User: The target is a DUF3343 domain-containing protein from Veillonella.

Target sequence: YYKSVRYYGFYCRRKFSEIIMDIVILFTSYYFADKTDKILTKEGLDFKLIPVPTEISDACGLAIRIKPELLTSVQQIMEENRISSSHIYYYEKGKKPILYK

Starting minibinder: ERERFKKLIKRRMKDMREFMKRKGLSGKNMSKKQRRFYLLFIEFMENQMKSKRPKGAEENVDDMFQFILKRLEE

Folding the sequences together gives this model.
């Protein structure tokens, strides 16, 4: 597949491959997870509320899983609504997660 | 302590089944939203059965149980 962005296609090709992993956003509490679920549902965004994947942490909690192209929009919505997150990961089931922030 | 944690998870799963029976919630009786939260609960509890138990895990299991109960009742 040669869907390269013409202006710096080499760089964009590598980043496109890396960003096809999903994003998992962890929350500091069930309150923030619930608030985010309600807001993103109202906005009609494509996301999934999940338990924190065991590949990321054994800690009990909830997270959301989104496609990487939605990350900026979701982060902006969370900031506007004063929602605190703990960590953000690149995630694929069965593989070692990669810390984004 | 690990055995106590597993007993807690099994007890909460039993409590959820009893709650659902009491409310008459079953496959076709659940709304799409209720099914979404029930499946979330099941996945969470299965993960906790497999996990190395972190500090404070019992309180988190109880908090998750109460969170799901609230969502199933709306």

The structures, and every verdict on binding, are computed rather than measured.

Does the binder hold the target more tightly with Glu43 to Lys and Asn60 to Tyr?

Reply: Seemingly not; its predicted grip stays similar, so the parent sequence stands. Lys43 rests on the target's Pro51 as glutamate does. Tyr60 keeps the backbone hydrogen bond to target Tyr30 and the contact with Cys60, suggesting that neither requires asparagine's side chain.

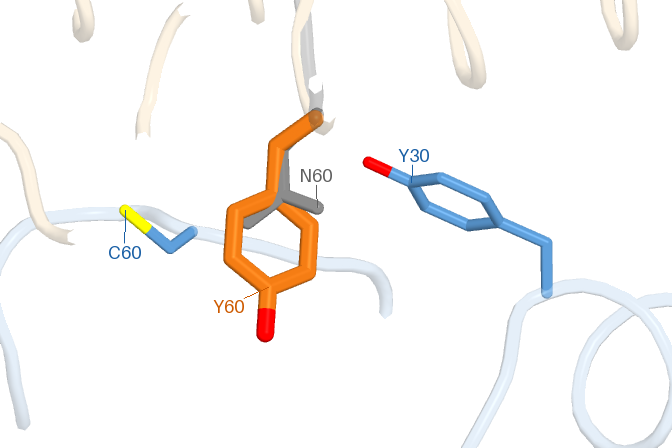
Asn60 to Tyr, with the old side chain gray, the new one orange, and target Tyr30 and Cys60 blue. Each close-up shows one of several predicted models, with close polar atoms joined by dashes; the text counts only contacts that most of the models share.

User: Does the design with Leu40 to Trp and Phe44 to Asn gain or lose affinity?

Reply: It loses a great deal of predicted affinity, and no reliable bound arrangement emerges. In the parent sequence, Leu40 nestles against target Leu49, Ile50, Pro51 and Leu62, while Phe44 covers Pro51 and Cys60. Tryptophan may crowd this hydrophobic patch, and asparagine may be too polar for it.

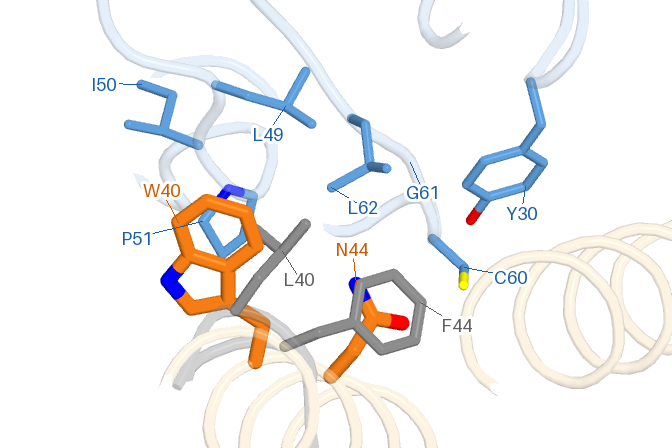
Leu40 to Trp and Phe44 to Asn, near target Leu49, Pro51, Cys60 and Leu62.

User: Rate Arg36 to Trp, Glu43 to Tyr, Asp63 to Glu and Arg71 to Glu.

Reply: Very harmful to predicted binding, leaving the binder's placement uncertain. The parent's Arg36 and Arg71 form salt bridges with target Asp37 and Asp34, respectively. Removing both positive charges and adding an acid plausibly matters more than altering the residues on target Pro51 and Tyr30.

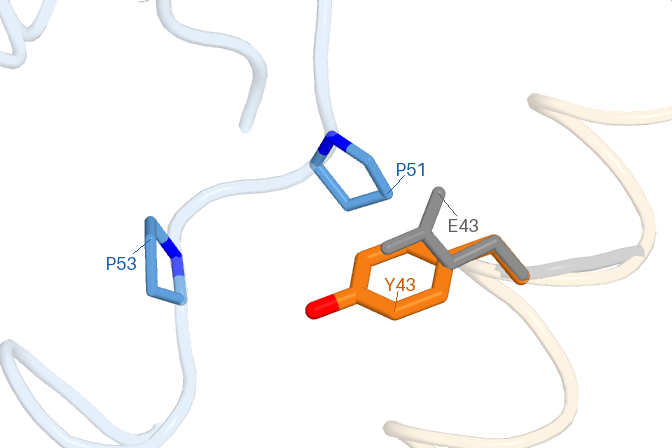
Glu43 to Tyr, overlaid on the parent's pose beside target Pro51 and Pro53.

User: Do Leu40 to Glu, Ser51 to Lys, Ala57 to Tyr and Arg71 to Asn tighten the hold?

Reply: Seemingly not; the modelled grip loosens sharply, with no trustworthy complex. The binder's Ser51 and Ala57 only graze the target. Likelier causes are a charge at position 40, facing hydrophobic residues, and the loss of Arg71's salt bridge.

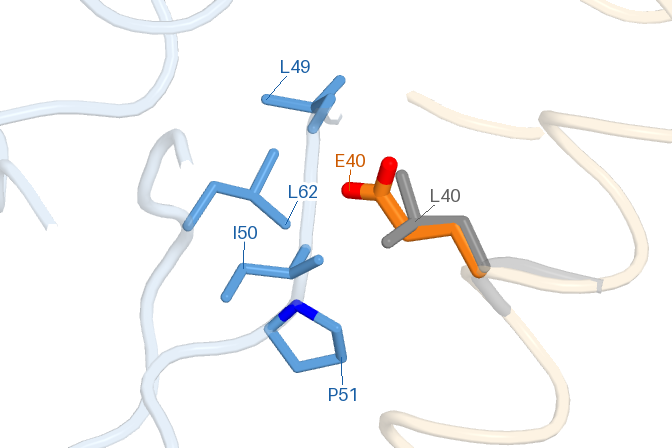
Leu40 to Glu, laid onto the parent's pose among target Leu49, Ile50, Pro51 and Leu62.

User: Is affinity gained or lost with Phe37 to Tyr, Lys52 to His, Asn60 to Ile and Phe67 to Lys?

Reply: Predicted affinity falls steeply, and the new contacts cannot be assigned. The parent's Phe67 lies against target Asp34 and Leu62, and lysine may replace that nonpolar surface poorly. The binder's Phe37 and Lys52 make only glancing contact, but its Asn60 sits in the interface, so that mutation could contribute too.

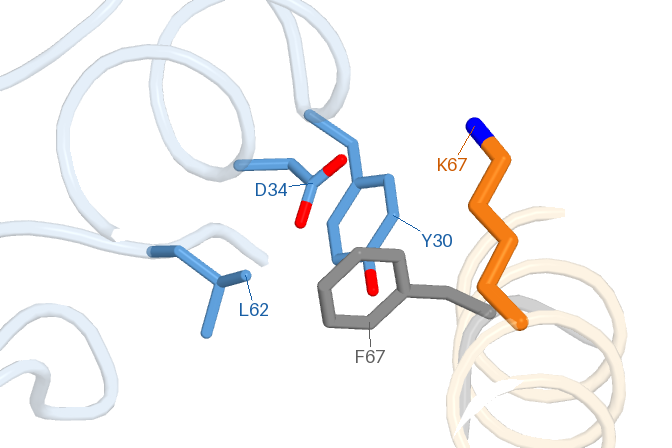
Phe67 to Lys, with target Tyr30, Asp34 and Leu62.

User: How do Arg36 to Leu, Phe37 to Arg, Asn60 to Asp and Arg71 to Phe rate?

Reply: Most likely very harmful, as the prediction finds no convincing way to bind. The salt bridges to target Asp34 and Asp37 again lose their arginines, and a new one at binder position 37 apparently cannot compensate.

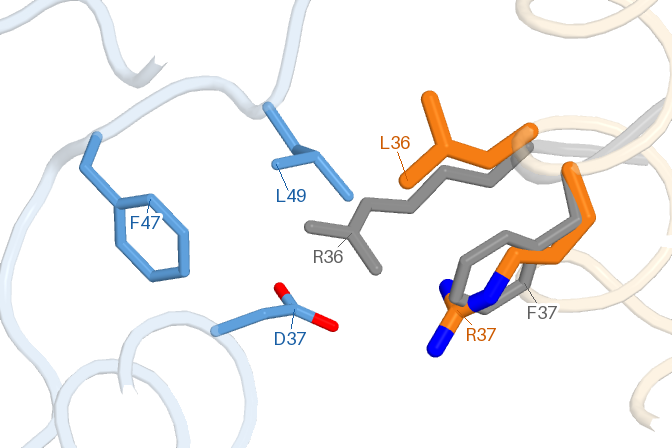
Phe37 to Arg and Arg36 to Leu, superimposed on the parent's pose near target Asp37, Phe47 and Leu49.

User: Does the design with Arg36 to Lys and Lys70 to Tyr hold on more tightly?

Reply: Seemingly yes; predicted binding improves, and this becomes the parent sequence. Lys36 preserves the salt bridge to target Asp37. Tyr70 hydrogen-bonds to target Lys38, whereas the old lysine has no lasting contact. Replacing a positive side chain with a partner for that target lysine may explain the gain, though neither mutation is tested alone.

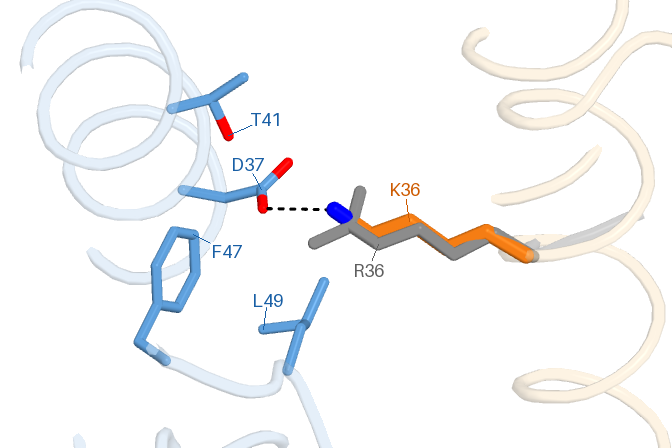
Arg36 to Lys, with target Asp37, Thr41, Phe47 and Leu49.

User: Explain whether Lys36 to Ser, Phe44 to Tyr, Arg71 to His and Glu74 to Tyr raise or lower affinity.

Reply: They greatly lower predicted affinity, and the binder finds no dependable position. In the parent sequence, Lys36 pairs with target Asp37, Arg71 with Asp34 and Asp37, and Glu74 with Lys38. The mutations probably dismantle this charge network, while adding a hydroxyl at position 44 beside the hydrophobic patch.

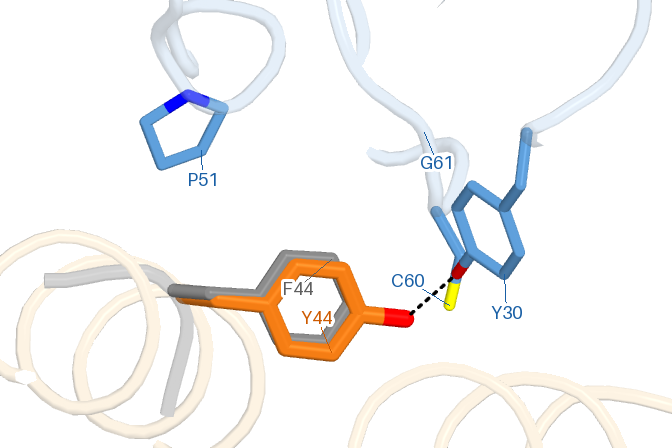
Phe44 to Tyr, with target Tyr30, Pro51, Cys60 and Gly61.

User: Rate Asn47 to Gln together with Asp63 to Gln.

Reply: Beneficial, by prediction, and both carry forward. Gln47 keeps asparagine's contact with target Thr54 and adds a hydrogen bond to the backbone of target Val52, perhaps through its longer reach. Gln63 still leans on target Tyr30, now without a negative charge, which could also help.

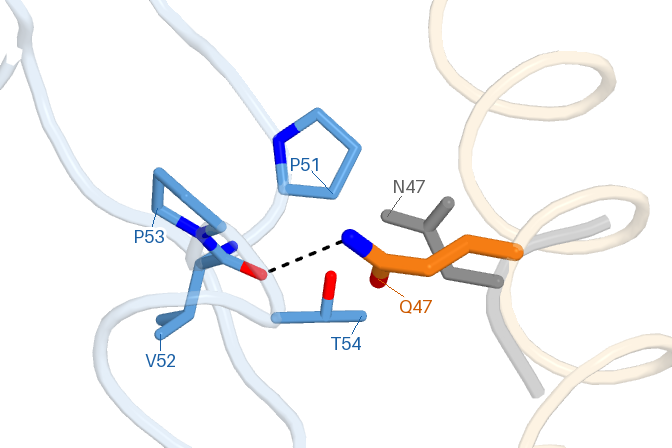
Asn47 to Gln, along target Pro51, Val52, Pro53 and Thr54.

User: Is the grip tighter with Ile42 to Leu, Phe44 to Met, Asp62 to Asn and Phe67 to Leu?

Reply: Seemingly yes; computed binding improves, giving a new parent sequence. Met44 stays on target Pro51 and trades Cys60 for Gly61 and Leu62, possibly because a flexible nonpolar chain fits better. Leu67 keeps target Tyr30 and Asp34 but leaves Leu62. Binder positions 42 and 62 remain out of steady contact.

Elsewhere, the binder's Gln48 and Val61 pick up target Cys60, and Asn60 regains its backbone bond to target Tyr30. Met64 loses target Leu62, and Tyr70 loses its bond to Lys38.

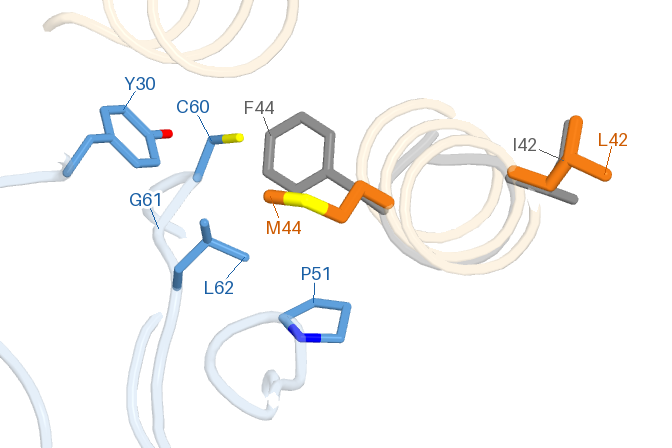
Phe44 to Met and Ile42 to Leu, with target Pro51, Cys60, Gly61 and Leu62.

User: Does affinity rise or fall with Phe37 to Trp, Glu43 to Lys, Pro54 to Phe and Arg71 to Trp?

Reply: It is predicted to fall a long way. Trp71 hydrogen-bonds to target Asp34 and touches Leu62, but gives up arginine's salt bridges, a plausible cause. Trp37 stays on target Leu49, Lys43 only brushes Pro51, and Phe54 has no stable partner. The binder's Lys36 and Leu67 also lose contact with target Leu49 and Asp34, respectively, although Gln48 gains a bond to target Asp58's backbone.

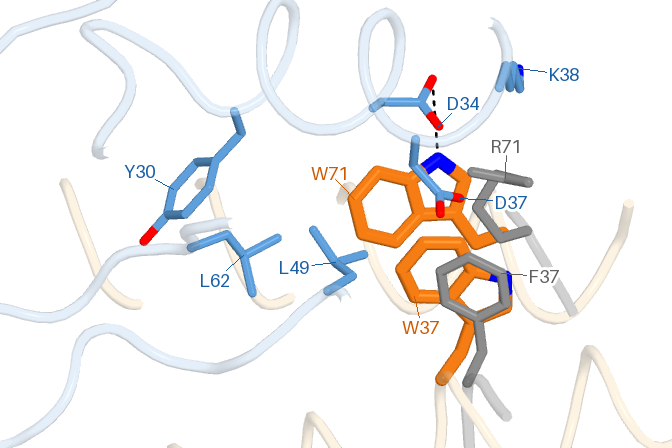
Arg71 to Trp and Phe37 to Trp, with target Asp34, Asp37, Leu49 and Leu62.

User: How would you rate Gln48 to Asp with Lys52 to Pro?

Reply: Very harmful to expected binding. Asp48 loses glutamine's contact with target Cys60, while binder position 52 has no regular partner either way. The binder's Ser51 and Arg53 find new contacts, but Met44 leaves target Pro51 and Leu62, and Lys36 leaves Leu49. The shorter acid or a proline-stiffened loop may shift the binder off the hydrophobic patch.

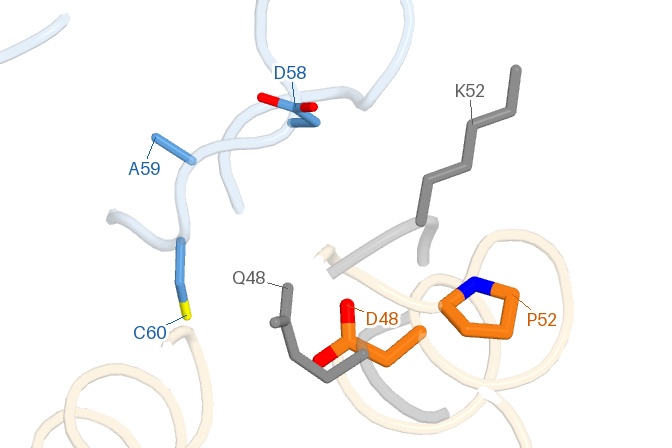
Gln48 to Asp and Lys52 to Pro, near target Asp58, Ala59 and Cys60.

User: Do Leu40 to Ser, Met44 to Ile, Gln47 to Phe and Arg71 to Gln strengthen the hold?

Reply: Seemingly not; the predicted grip is far looser, and the complex is unresolved. Ser40 is probably too small and polar to cover the hydrophobic patch, Phe47's side chain cannot hydrogen-bond to target Val52, and Gln71 cannot form salt bridges. Any of these, or the branched Ile44, could contribute.

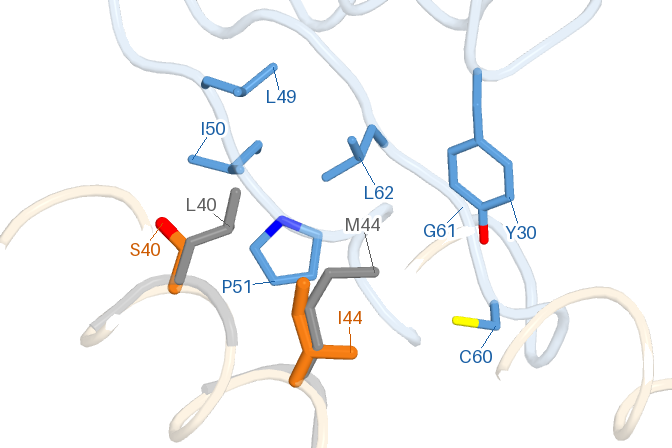
Met44 to Ile and Leu40 to Ser, placed on the parent's pose by target Leu49, Pro51 and Leu62.

User: Explain whether the binder gains or loses affinity with Lys33 to Glu, Glu43 to Arg, Arg53 to Lys and Val61 to Ile.

Reply: It gains predicted affinity and becomes the parent sequence. Arg43 still lies on target Pro51 and Ile61 on Cys60, perhaps covering them more fully, and Tyr70 recovers its hydrogen bond to target Lys38. Lys53 merely skims target Asp58, while Glu33 comes close to the similarly charged target Asp37. The contacts single out no cause.

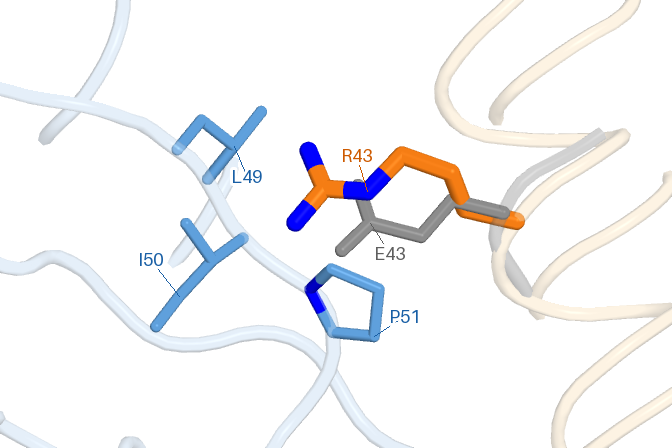
Glu43 to Arg, beside target Leu49, Ile50 and Pro51.

User: Rate Gln48 to Lys with Ile61 to Val.

Reply: Most likely harmful; predicted binding weakens, so neither is kept. Lys48 retains target Cys60 and adds a hydrogen bond to Asp58's backbone, but the binder's Val61 and Met64 both lose Cys60. The thinner packing may outweigh the new bond.

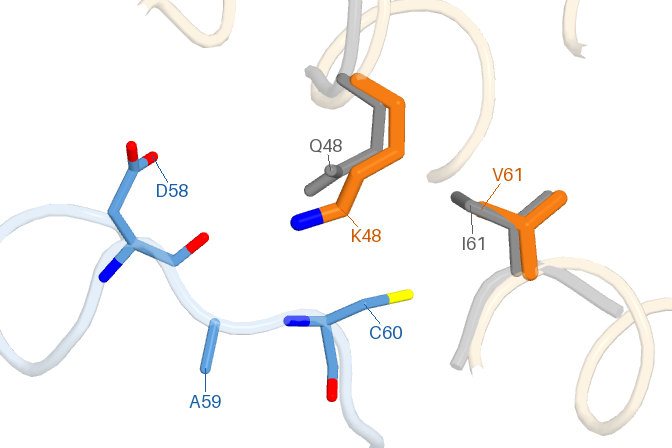
Gln48 to Lys and Ile61 to Val, with target Asp58, Ala59 and Cys60.

User: Does the design with Glu1 to Gln and Phe19 to Val hold on more tightly?

Reply: Seemingly not; its modelled grip stays similar, and the parent sequence remains. Neither position engages the target before or after. Gln47's bond to target Val52 disappears, for no evident reason.

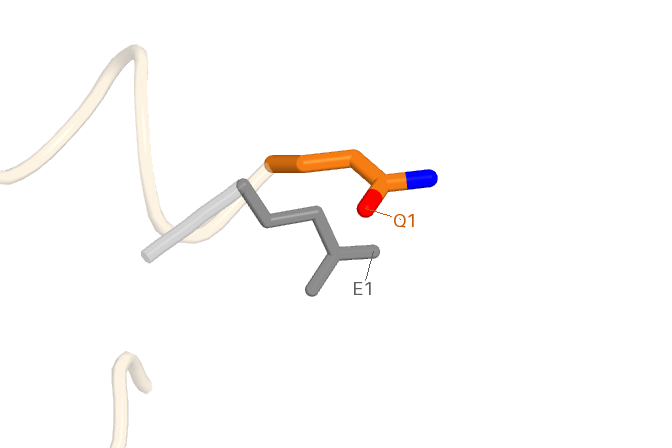
Glu1 to Gln, with no target residue near enough to draw.

User: Which design is best overall, and what does this target want?

Reply: The best is the design that introduces Glu33, Arg43, Lys53 and Ile61, and inherits Lys36, Leu42, Met44, Gln47, Asn62, Gln63, Leu67 and Tyr70. It is predicted to bind far better than the start, with a confidently modelled interface.

Final sequence: ERERFKKLIKRRMKDMREFMKRKGLSGKNMSKEQRKFYLLFLRMMEQQMKSKKPKGAEENINQMFQLILYRLEE

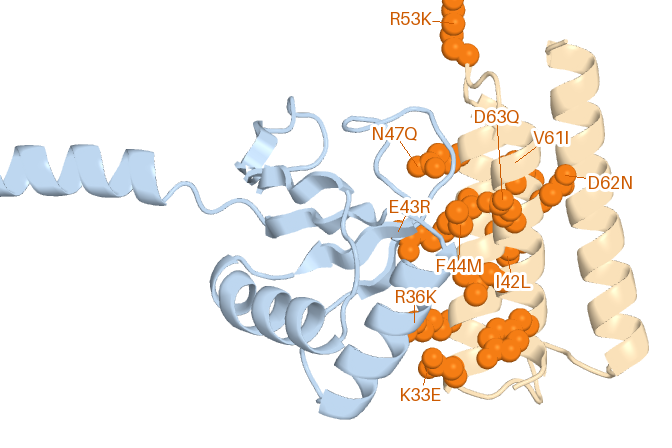
The final complex, with the target pale blue, the binder pale orange and side chains that differ from the start as orange spheres.

The predictions favor a nonpolar center on the binder's second helix, with Leu40 and Met44 covering the target's patch around Leu49, Pro51 and Leu62, and Gln47 reaching the neighboring backbone. The binder's Gln48, Ile61 and Met64 surround target Cys60, while Gln63, Met64 and Leu67 meet target Tyr30. Binder positions 43 and 60 tolerate some variety.

Along the target's helix, they favor complementary partners: positive Lys36 and Arg71 for its aspartates, and Tyr70 and Glu74 for its Lys38.

They disfavor polar or very bulky residues at binder position 40, polar groups at 44, lost packing around target Cys60, and replacing Arg71. Every design lacking Leu40 or Arg71 fares far worse, though always alongside other mutations, so these single-position preferences remain inferences.